# Tuning an antibody Fv against tRNA 2-thiouridine synthesizing protein B

The target is tRNA 2-thiouridine synthesizing protein B from Tolumonas.

Target sequence: MLHVISSSPFAQTTLQNCLEFMQSDDQLVLVQDAVIATAVDKWSSILGNREVYVLHEDLQARALKAKVGKIITMEGYVDLVVTYGSPLCW

Starting Fv, numbered sequentially along each chain: VH: EVQLVESGGGLIQPGGSLRLSCVVSGFTVSRAFVSWIRQAPGKGLEWVSVIDPNGRTYYADSVKGRFTISRDSSQNTLYLQMNSLRAEDTAVYYCARSSSRYPAWGQGTLVTVSS VL: DIQMTQSPSPLSASVGDRVTITCQASQDVDNVVNWYQQKPGKAPKLLIHDASTLRAGVPSRFSGSGSGTDFTFTISSLQPEDIATYYCQQHLYYPYTFGGGTKVEIK

This is the structural model for those sequences.
Amino acid sequence: MLHVISSSPFAQTTLQNCLEFMQSDDQLVLVQDAVIATAVDKWSSILGNREVYVLHEDLQARALKAKVGKIITMEGYVDLVVTYGSPLCW
Amino acid sequence: EVQLVESGGGLIQPGGSLRLSCVVSGFTVSRAFVSWIRQAPGKGLEWVSVIDPNGRTYYADSVKGRFTISRDSSQNTLYLQMNSLRAEDTAVYYCARSSSRYPAWGQGTLVTVSS
Amino acid sequence: DIQMTQSPSPLSASVGDRVTITCQASQDVDNVVNWYQQKPGKAPKLLIHDASTLRAGVPSRFSGSGSGTDFTFTISSLQPEDIATYYCQQHLYYPYTFGGGTKVEIK
């Protein structure tokens, strides 16, 4: 299953709730304000063992550099939706 | 099965116009990133243009202002309108799904710009 | 525009040789680089995406590595069917520029 998080983990609990809900085969994409989780030490540590995708455009718009996760573009996001189906958006 | 079939290539004089078509089957053109790439005879690949699912378009500097990418969702077809053609636009033009996991390319159509 | 400087061009090698092609980006493109194979009269075929990920069905003798600006494509043991021109492409920033190509020939 594909999970998409758009809210900052400093503003909402959605990322934490998603991490507790998701199965080991599930895929996680961080977009919009959620991309900050790949760039700060607290959340980078929590995410470090997971395969997490992070949208390049949203990092760039926020002047952030990911410490963890795999950079994808919107083309890469479309590929994930084709592979895993319609996402569960949090 | 995914297929992309280009057409509309041919011989045209400098300053002329030509419209290329790419009929797509196996995926919905308006839900994908679809692009034109060209290759001059004996030369390398050159990215030309893309249209994204939101209808935004992007162009290489060498064609900007002269070429227009568009699509028709009802015909599942991608287009390239080429105006003010120059000799350096002579190339095989490929249409492609721009995708890392699901790449697909047509076989190309030759455009020759010559007197 | 980001320039992709590819070397060597051309390249001659014997069957069984290890072949290495390099590609240098004019600015940081993270790992977002593709490698294509093109045989005469055919459309390019994607072999490797995101610097190191082999596309399904691509033989394991092909590999890629790199991040940032420096990228390497390797054929561990050249086969006769690997005669082709190879292109790198960055696909992080528009325009998605290609390298100039490396024609690989059997000597």

All structures and binding effects here are computed, so read them as plausible estimates rather than measurements.

## CDR-L3 and the VH loops at the target's helices

Trial 1 makes the substitution VL L92T in CDR-L3, where the leucine rests against target H56. The variant is predicted to bind much more weakly, so leucine stays. No reliable pose emerges to show what the threonine touches. It is shorter and more polar than leucine and branches closer to the backbone, so it may be unable to cover the histidine ring.

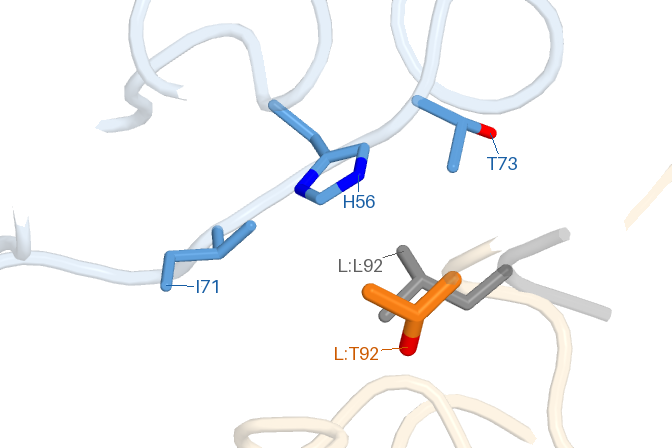
VL L92T near target H56, I71 and T73, with the old side chain in gray, the new one in orange and target residues in blue. Only one of the repeated predictions is pictured each time, with dashes for its possible hydrogen bonds; a bond that most other predictions lack is treated as absent in the text.

Trial 2 tries VH F33R in CDR-H1, replacing a ring that nestles against target M74, E75 and V78. The result is a large predicted loss, and phenylalanine is retained. The arginine's contacts are unknown because the complex cannot be placed with confidence. Although it could in principle pair with target E75, the neighboring methionine and valine offer a nonpolar surface that probably suits an aromatic ring much better than a charge.

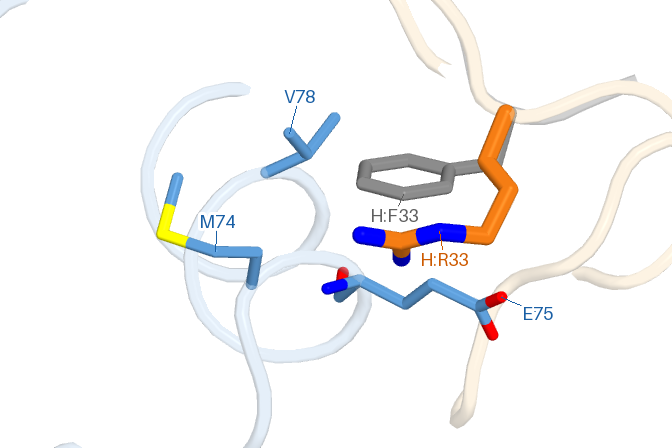
VH F33R laid onto the earlier design's pose, with target M74, E75 and V78.

Trial 3 combines VH R101L in CDR-H3 with VL Y96R in CDR-L3. VH R101 hydrogen bonds to target Y53 and T83, and lies against target D79 while also bonding to it through the backbone. VL Y96 leans on target E75. The pair is predicted to bind more tightly and becomes the best design so far.

VL R96 now forms a salt bridge with target E75, while VH S98 loses its hydrogen bond to that glutamate. VH L101 gives up the bonds to target Y53 and T83 but preserves the packing and backbone bond at D79. The new charge pair plausibly outweighs the lost bonds, though neither substitution can be credited separately.

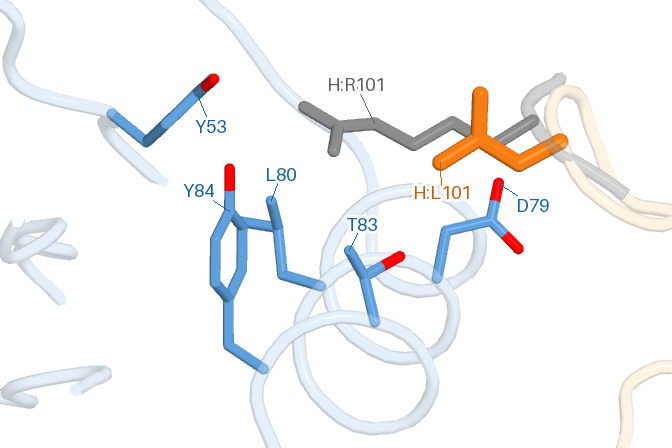
VH R101L among target Y53, D79, L80, T83 and Y84.

Trial 4 introduces VL Y94H in CDR-L3, at a tyrosine that only grazes target E75. Predicted binding is much weaker, and the substitution is dropped. The variant has no dependable pose, and so faint an original contact does not explain the loss. The tyrosine may help shape the loop that presents VL L92 and R96.

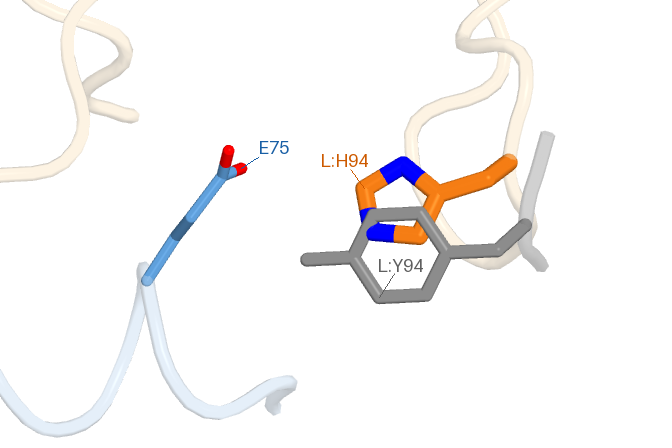
VL Y94H beside target E75.

Trial 5 tests VH L101N, where the leucine sits against target D79 and makes a backbone hydrogen bond to it. A large predicted loss follows, so leucine is kept. Asparagine maintains the backbone bond but loses the packing, and neighboring VH Y102 also stops resting against target D79. The two side chains are similar in size, which suggests that leucine's nonpolar surface helps seat this stretch of CDR-H3.

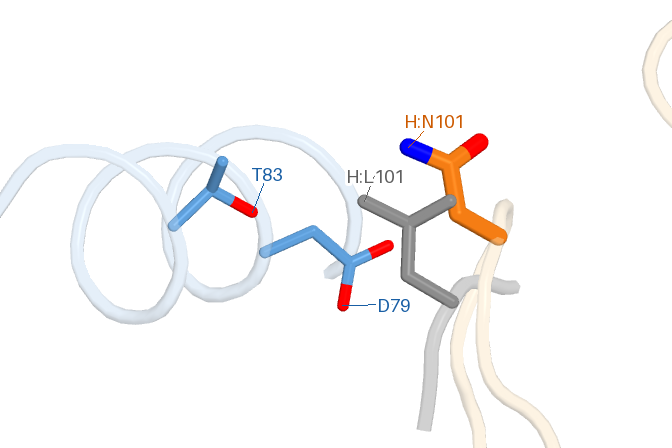
VH L101N with target D79 and T83.

Trial 6 makes VL Y93I in CDR-L3, removing a ring that lies against target H56. Predicted binding is about the same, and the best design so far keeps its tyrosine. Isoleucine finds no steady contact with the target, so this ring's contribution appears modest. Compare VL L92, which touches the same histidine yet does not tolerate threonine in the predictions.

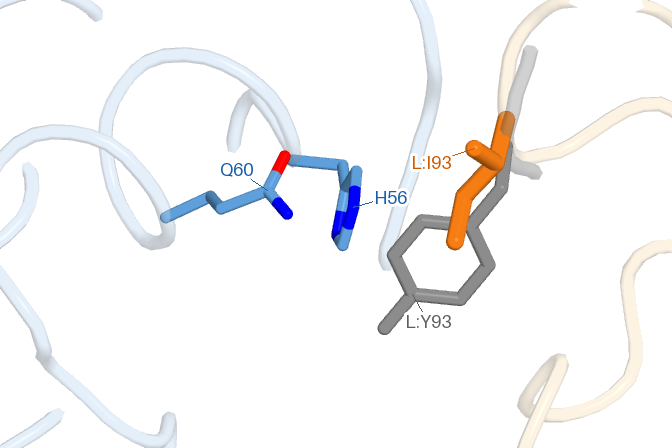
VL Y93I near target H56 and Q60.

## CDR-L2 near target K70

Trial 7 puts VL D50G into CDR-L2. This aspartate forms a salt bridge with target K70 in the starting design, but only brushes it in the best design so far. The variant is predicted to bind far more weakly and is set aside.

Glycine has no lasting target contact, and changes appear across the interface. VH L101 picks up contacts with target Y53, G76 and L80, but VH Y102 loses target V82 and its hydrogen bond to T83, and VL Y93 leaves target H56. Removing the charge or loosening the backbone may let the Fv settle in a less favorable orientation.

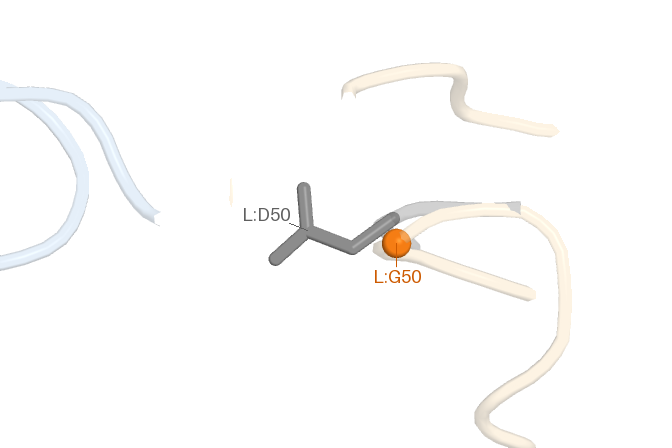
VL D50G with the old binder laid onto the new pose and no target residue close enough to be drawn.

## The CDR3 loops at target E75 and D79

Trial 8 pairs VH S98D with VL R96N. The serine, in CDR-H3, is in marginal contact with target E75, while the arginine forms a salt bridge to it. Together they give a large predicted loss, and neither is carried forward. The pose is too uncertain to read, but removing a positive charge and adding a negative one near a glutamate could turn attraction into repulsion. How much each substitution costs is unknown.

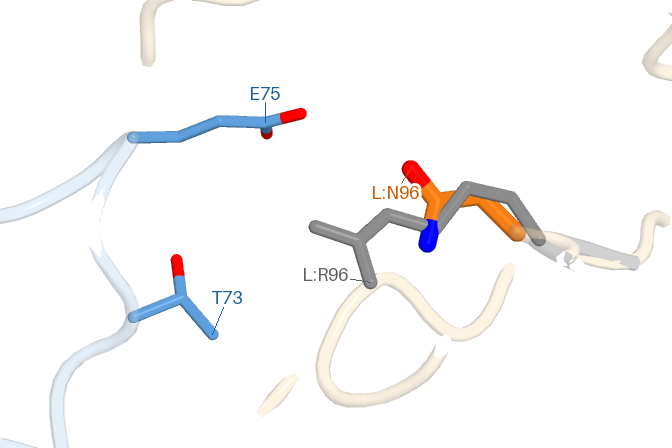
VL R96N laid onto the earlier design's pose, with target T73 and E75.

Trial 9 tries VH L101H, again replacing the leucine that has both packing and a backbone bond at target D79. This variant is predicted to bind much more weakly, so leucine remains. Histidine still touches target D79 but loses the backbone bond, the reverse of asparagine. Leucine and the original arginine manage both, perhaps because their aliphatic carbons fit against the helix without displacing the loop.

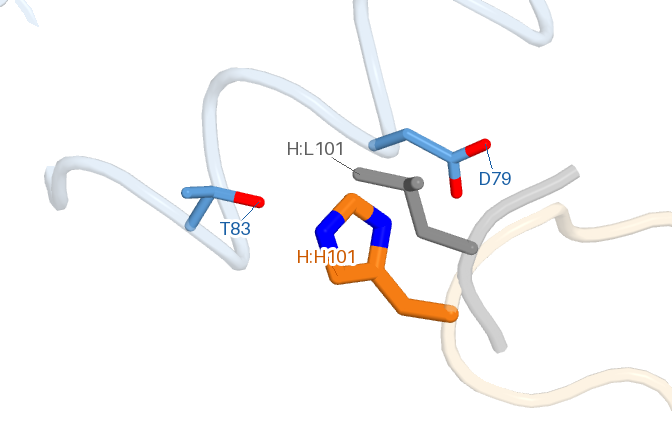
VH L101H alongside target D79 and T83.

## CDR-L1 along the target's strand, and CDR-H1

Trial 10 makes VL N31D in CDR-L1, where the asparagine has no consistent contact with the target. It brings a predicted gain and joins the best design so far. The aspartate lies against target K70 and forms a salt bridge with it, and VL D50 now does the same. Since asparagine and aspartate have nearly the same shape, the likely cause is the added negative charge, which helps hold the lysine between CDR-L1 and CDR-L2.

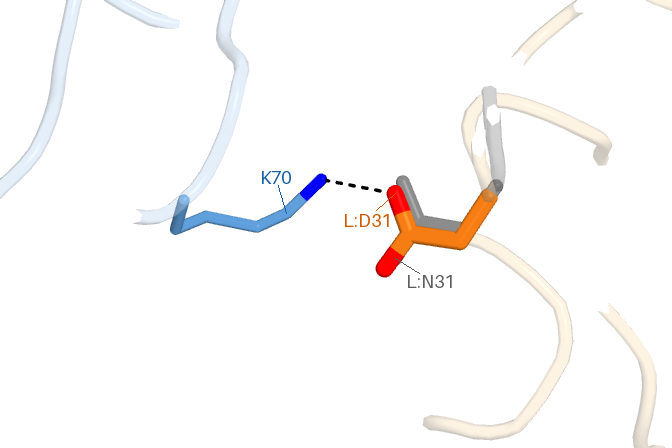
VL N31D next to target K70.

Trial 11 follows with VL D31Q, exchanging the aspartate paired with target K70 for a longer, neutral amide. Binding is predicted to weaken, and aspartate stays. Glutamine only skims the lysine and cannot form a salt bridge. With both asparagine and glutamine faring worse than aspartate, hydrogen bonding capacity alone seems a poor replacement for charge here.

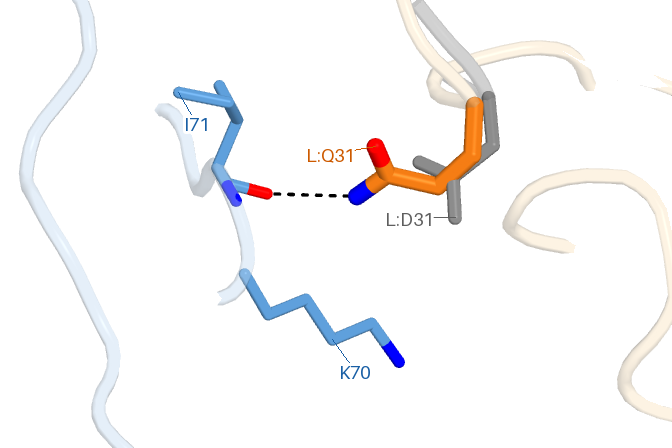
VL D31Q with target K70 and I71.

Trial 12 tests VL V32L, at a valine just within reach of target K70 and I71. The variant is predicted to bind more tightly, making it the best design so far. Leucine settles against target I71. Its extra carbon probably closes a gap between nonpolar side chains, adding hydrophobic contact right beside the salt bridges to target K70.

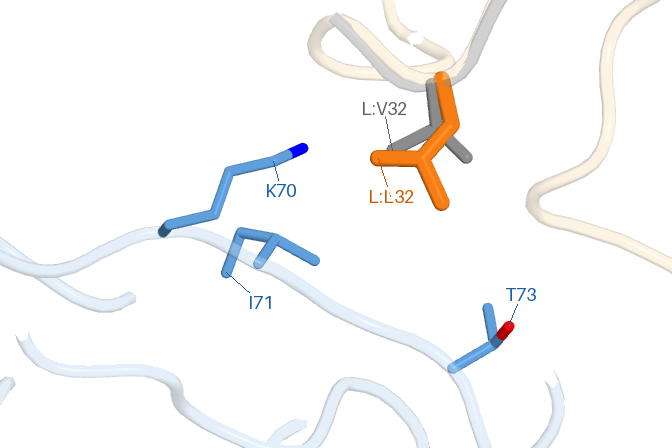
VL V32L near target K70, I71 and T73.

Trial 13 combines VH T28I in CDR-H1 with VL D30H in CDR-L1. The threonine has no stable target contact, and the aspartate rests on target I71. Predicted binding is essentially unchanged, so neither is adopted. VH I28 likewise finds no steady partner, while VL H30 takes over the contact with target I71. Both may be neutral, although this trial cannot exclude effects that cancel.

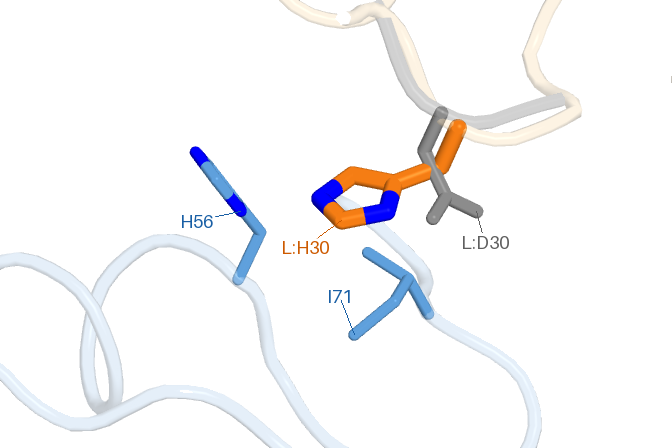
VL D30H, one of the paired substitutions, with target H56 and I71.

## CDR-H3 along the target's acidic helix

Trial 14 makes VH Y102R, replacing a tyrosine that lies across target D79 and V82 and hydrogen bonds to T83. The outcome is a predicted loss, and tyrosine is retained. Arginine forms a salt bridge with target D79 and still touches V82, but the packing on D79 and the bond to T83 are gone. The charge pair apparently does not repay the loss of a flat ring with a well-placed hydroxyl.

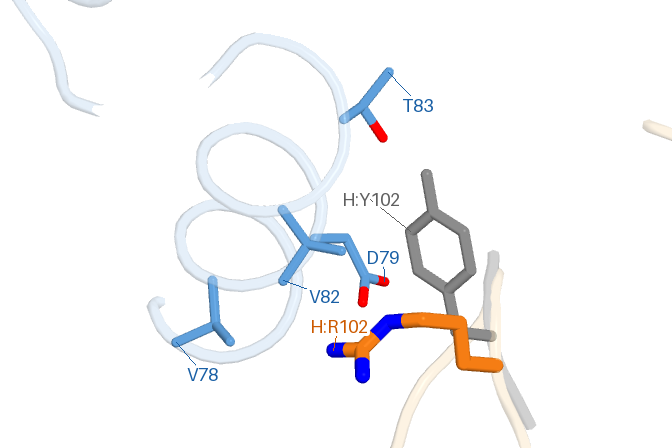
VH Y102R among target V78, D79, V82 and T83.

Trial 15 tries VH S98K, at the serine in glancing contact with target E75. The variant is predicted to bind more weakly, so serine stays. Lysine presses against the glutamate without forming a salt bridge. Because VL R96 already pairs with target E75, another long, positive side chain may crowd the site and shed water for little return.

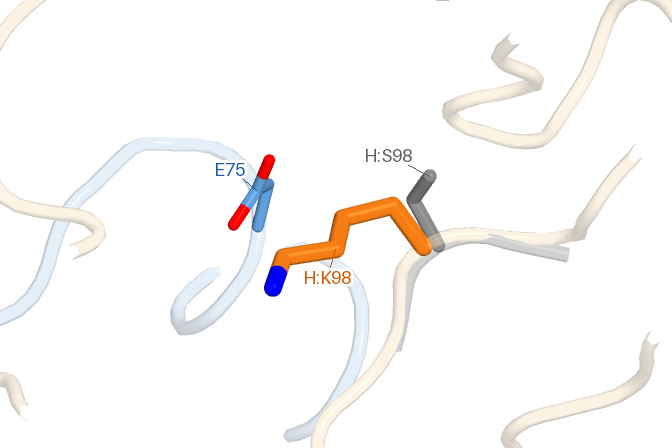
VH S98K beside target E75.

## CDR-L1 at target I71

Trial 16 tests VL D30H alone, at the aspartate that leans on target I71. There is no appreciable predicted change, and aspartate is kept. Histidine makes the same contact, as it does in trial 13. This position appears to supply surface against the isoleucine with little need for charge, unlike its neighbor VL D31.

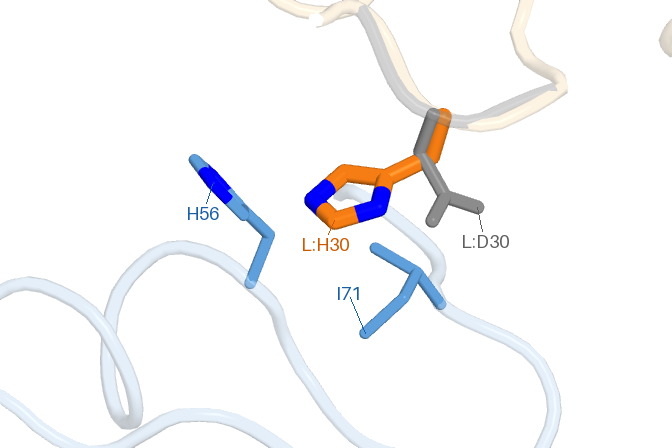
VL D30H on its own, near target H56 and I71.

## The whole interface

The best design overall comes from trial 12 and carries VH R101L with VL N31D, V32L and Y96R. It is predicted to bind much more tightly than the starting Fv, and its interface is modelled with confidence.

Final sequence: VH: EVQLVESGGGLIQPGGSLRLSCVVSGFTVSRAFVSWIRQAPGKGLEWVSVIDPNGRTYYADSVKGRFTISRDSSQNTLYLQMNSLRAEDTAVYYCARSSSLYPAWGQGTLVTVSS VL: DIQMTQSPSPLSASVGDRVTITCQASQDVDDLVNWYQQKPGKAPKLLIHDASTLRAGVPSRFSGSGSGTDFTFTISSLQPEDIATYYCQQHLYYPRTFGGGTKVEIK

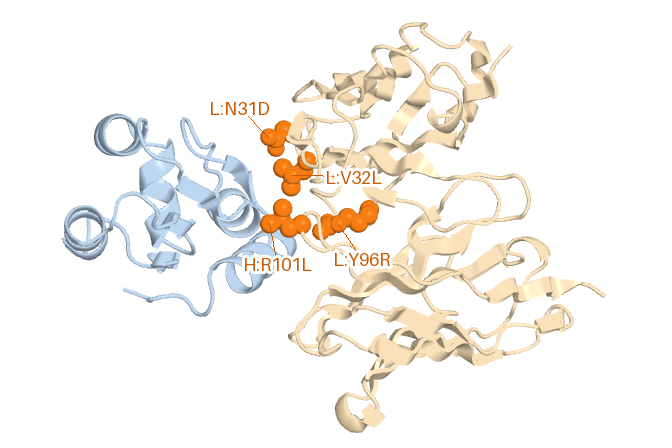
The whole final complex, with the target in pale blue, the binder in pale orange and side chains that differ from the start as orange spheres.

Along the target helix running from M74 to T83, the predictions favor aromatic and aliphatic side chains backed by hydrogen bonds. VH F33 covers target M74, E75 and V78, and VH Y102 spans target D79, V82 and T83. Target D79 is also held by a hydrogen bond from VH S99 and backbone bonds from VH S100 and L101, where leucine is preferred to asparagine or histidine.

On the VL side, they favor acids at VL 31 and 50 around target K70, leucine at VL 32 against target I71, and leucine at VL 92 against target H56. Arginine at VL 96 complements target E75, though its predicted benefit is seen only together with VH R101L. VL 30 tolerates histidine and VL 93 tolerates isoleucine.

The predictions argue against adding positive charge simply because a target acid is close, as at VH 33, 98 and 102. They also advise care with residues that seem hardly involved, since VL Y94H and D50G both bring large predicted losses from positions with only faint target contact.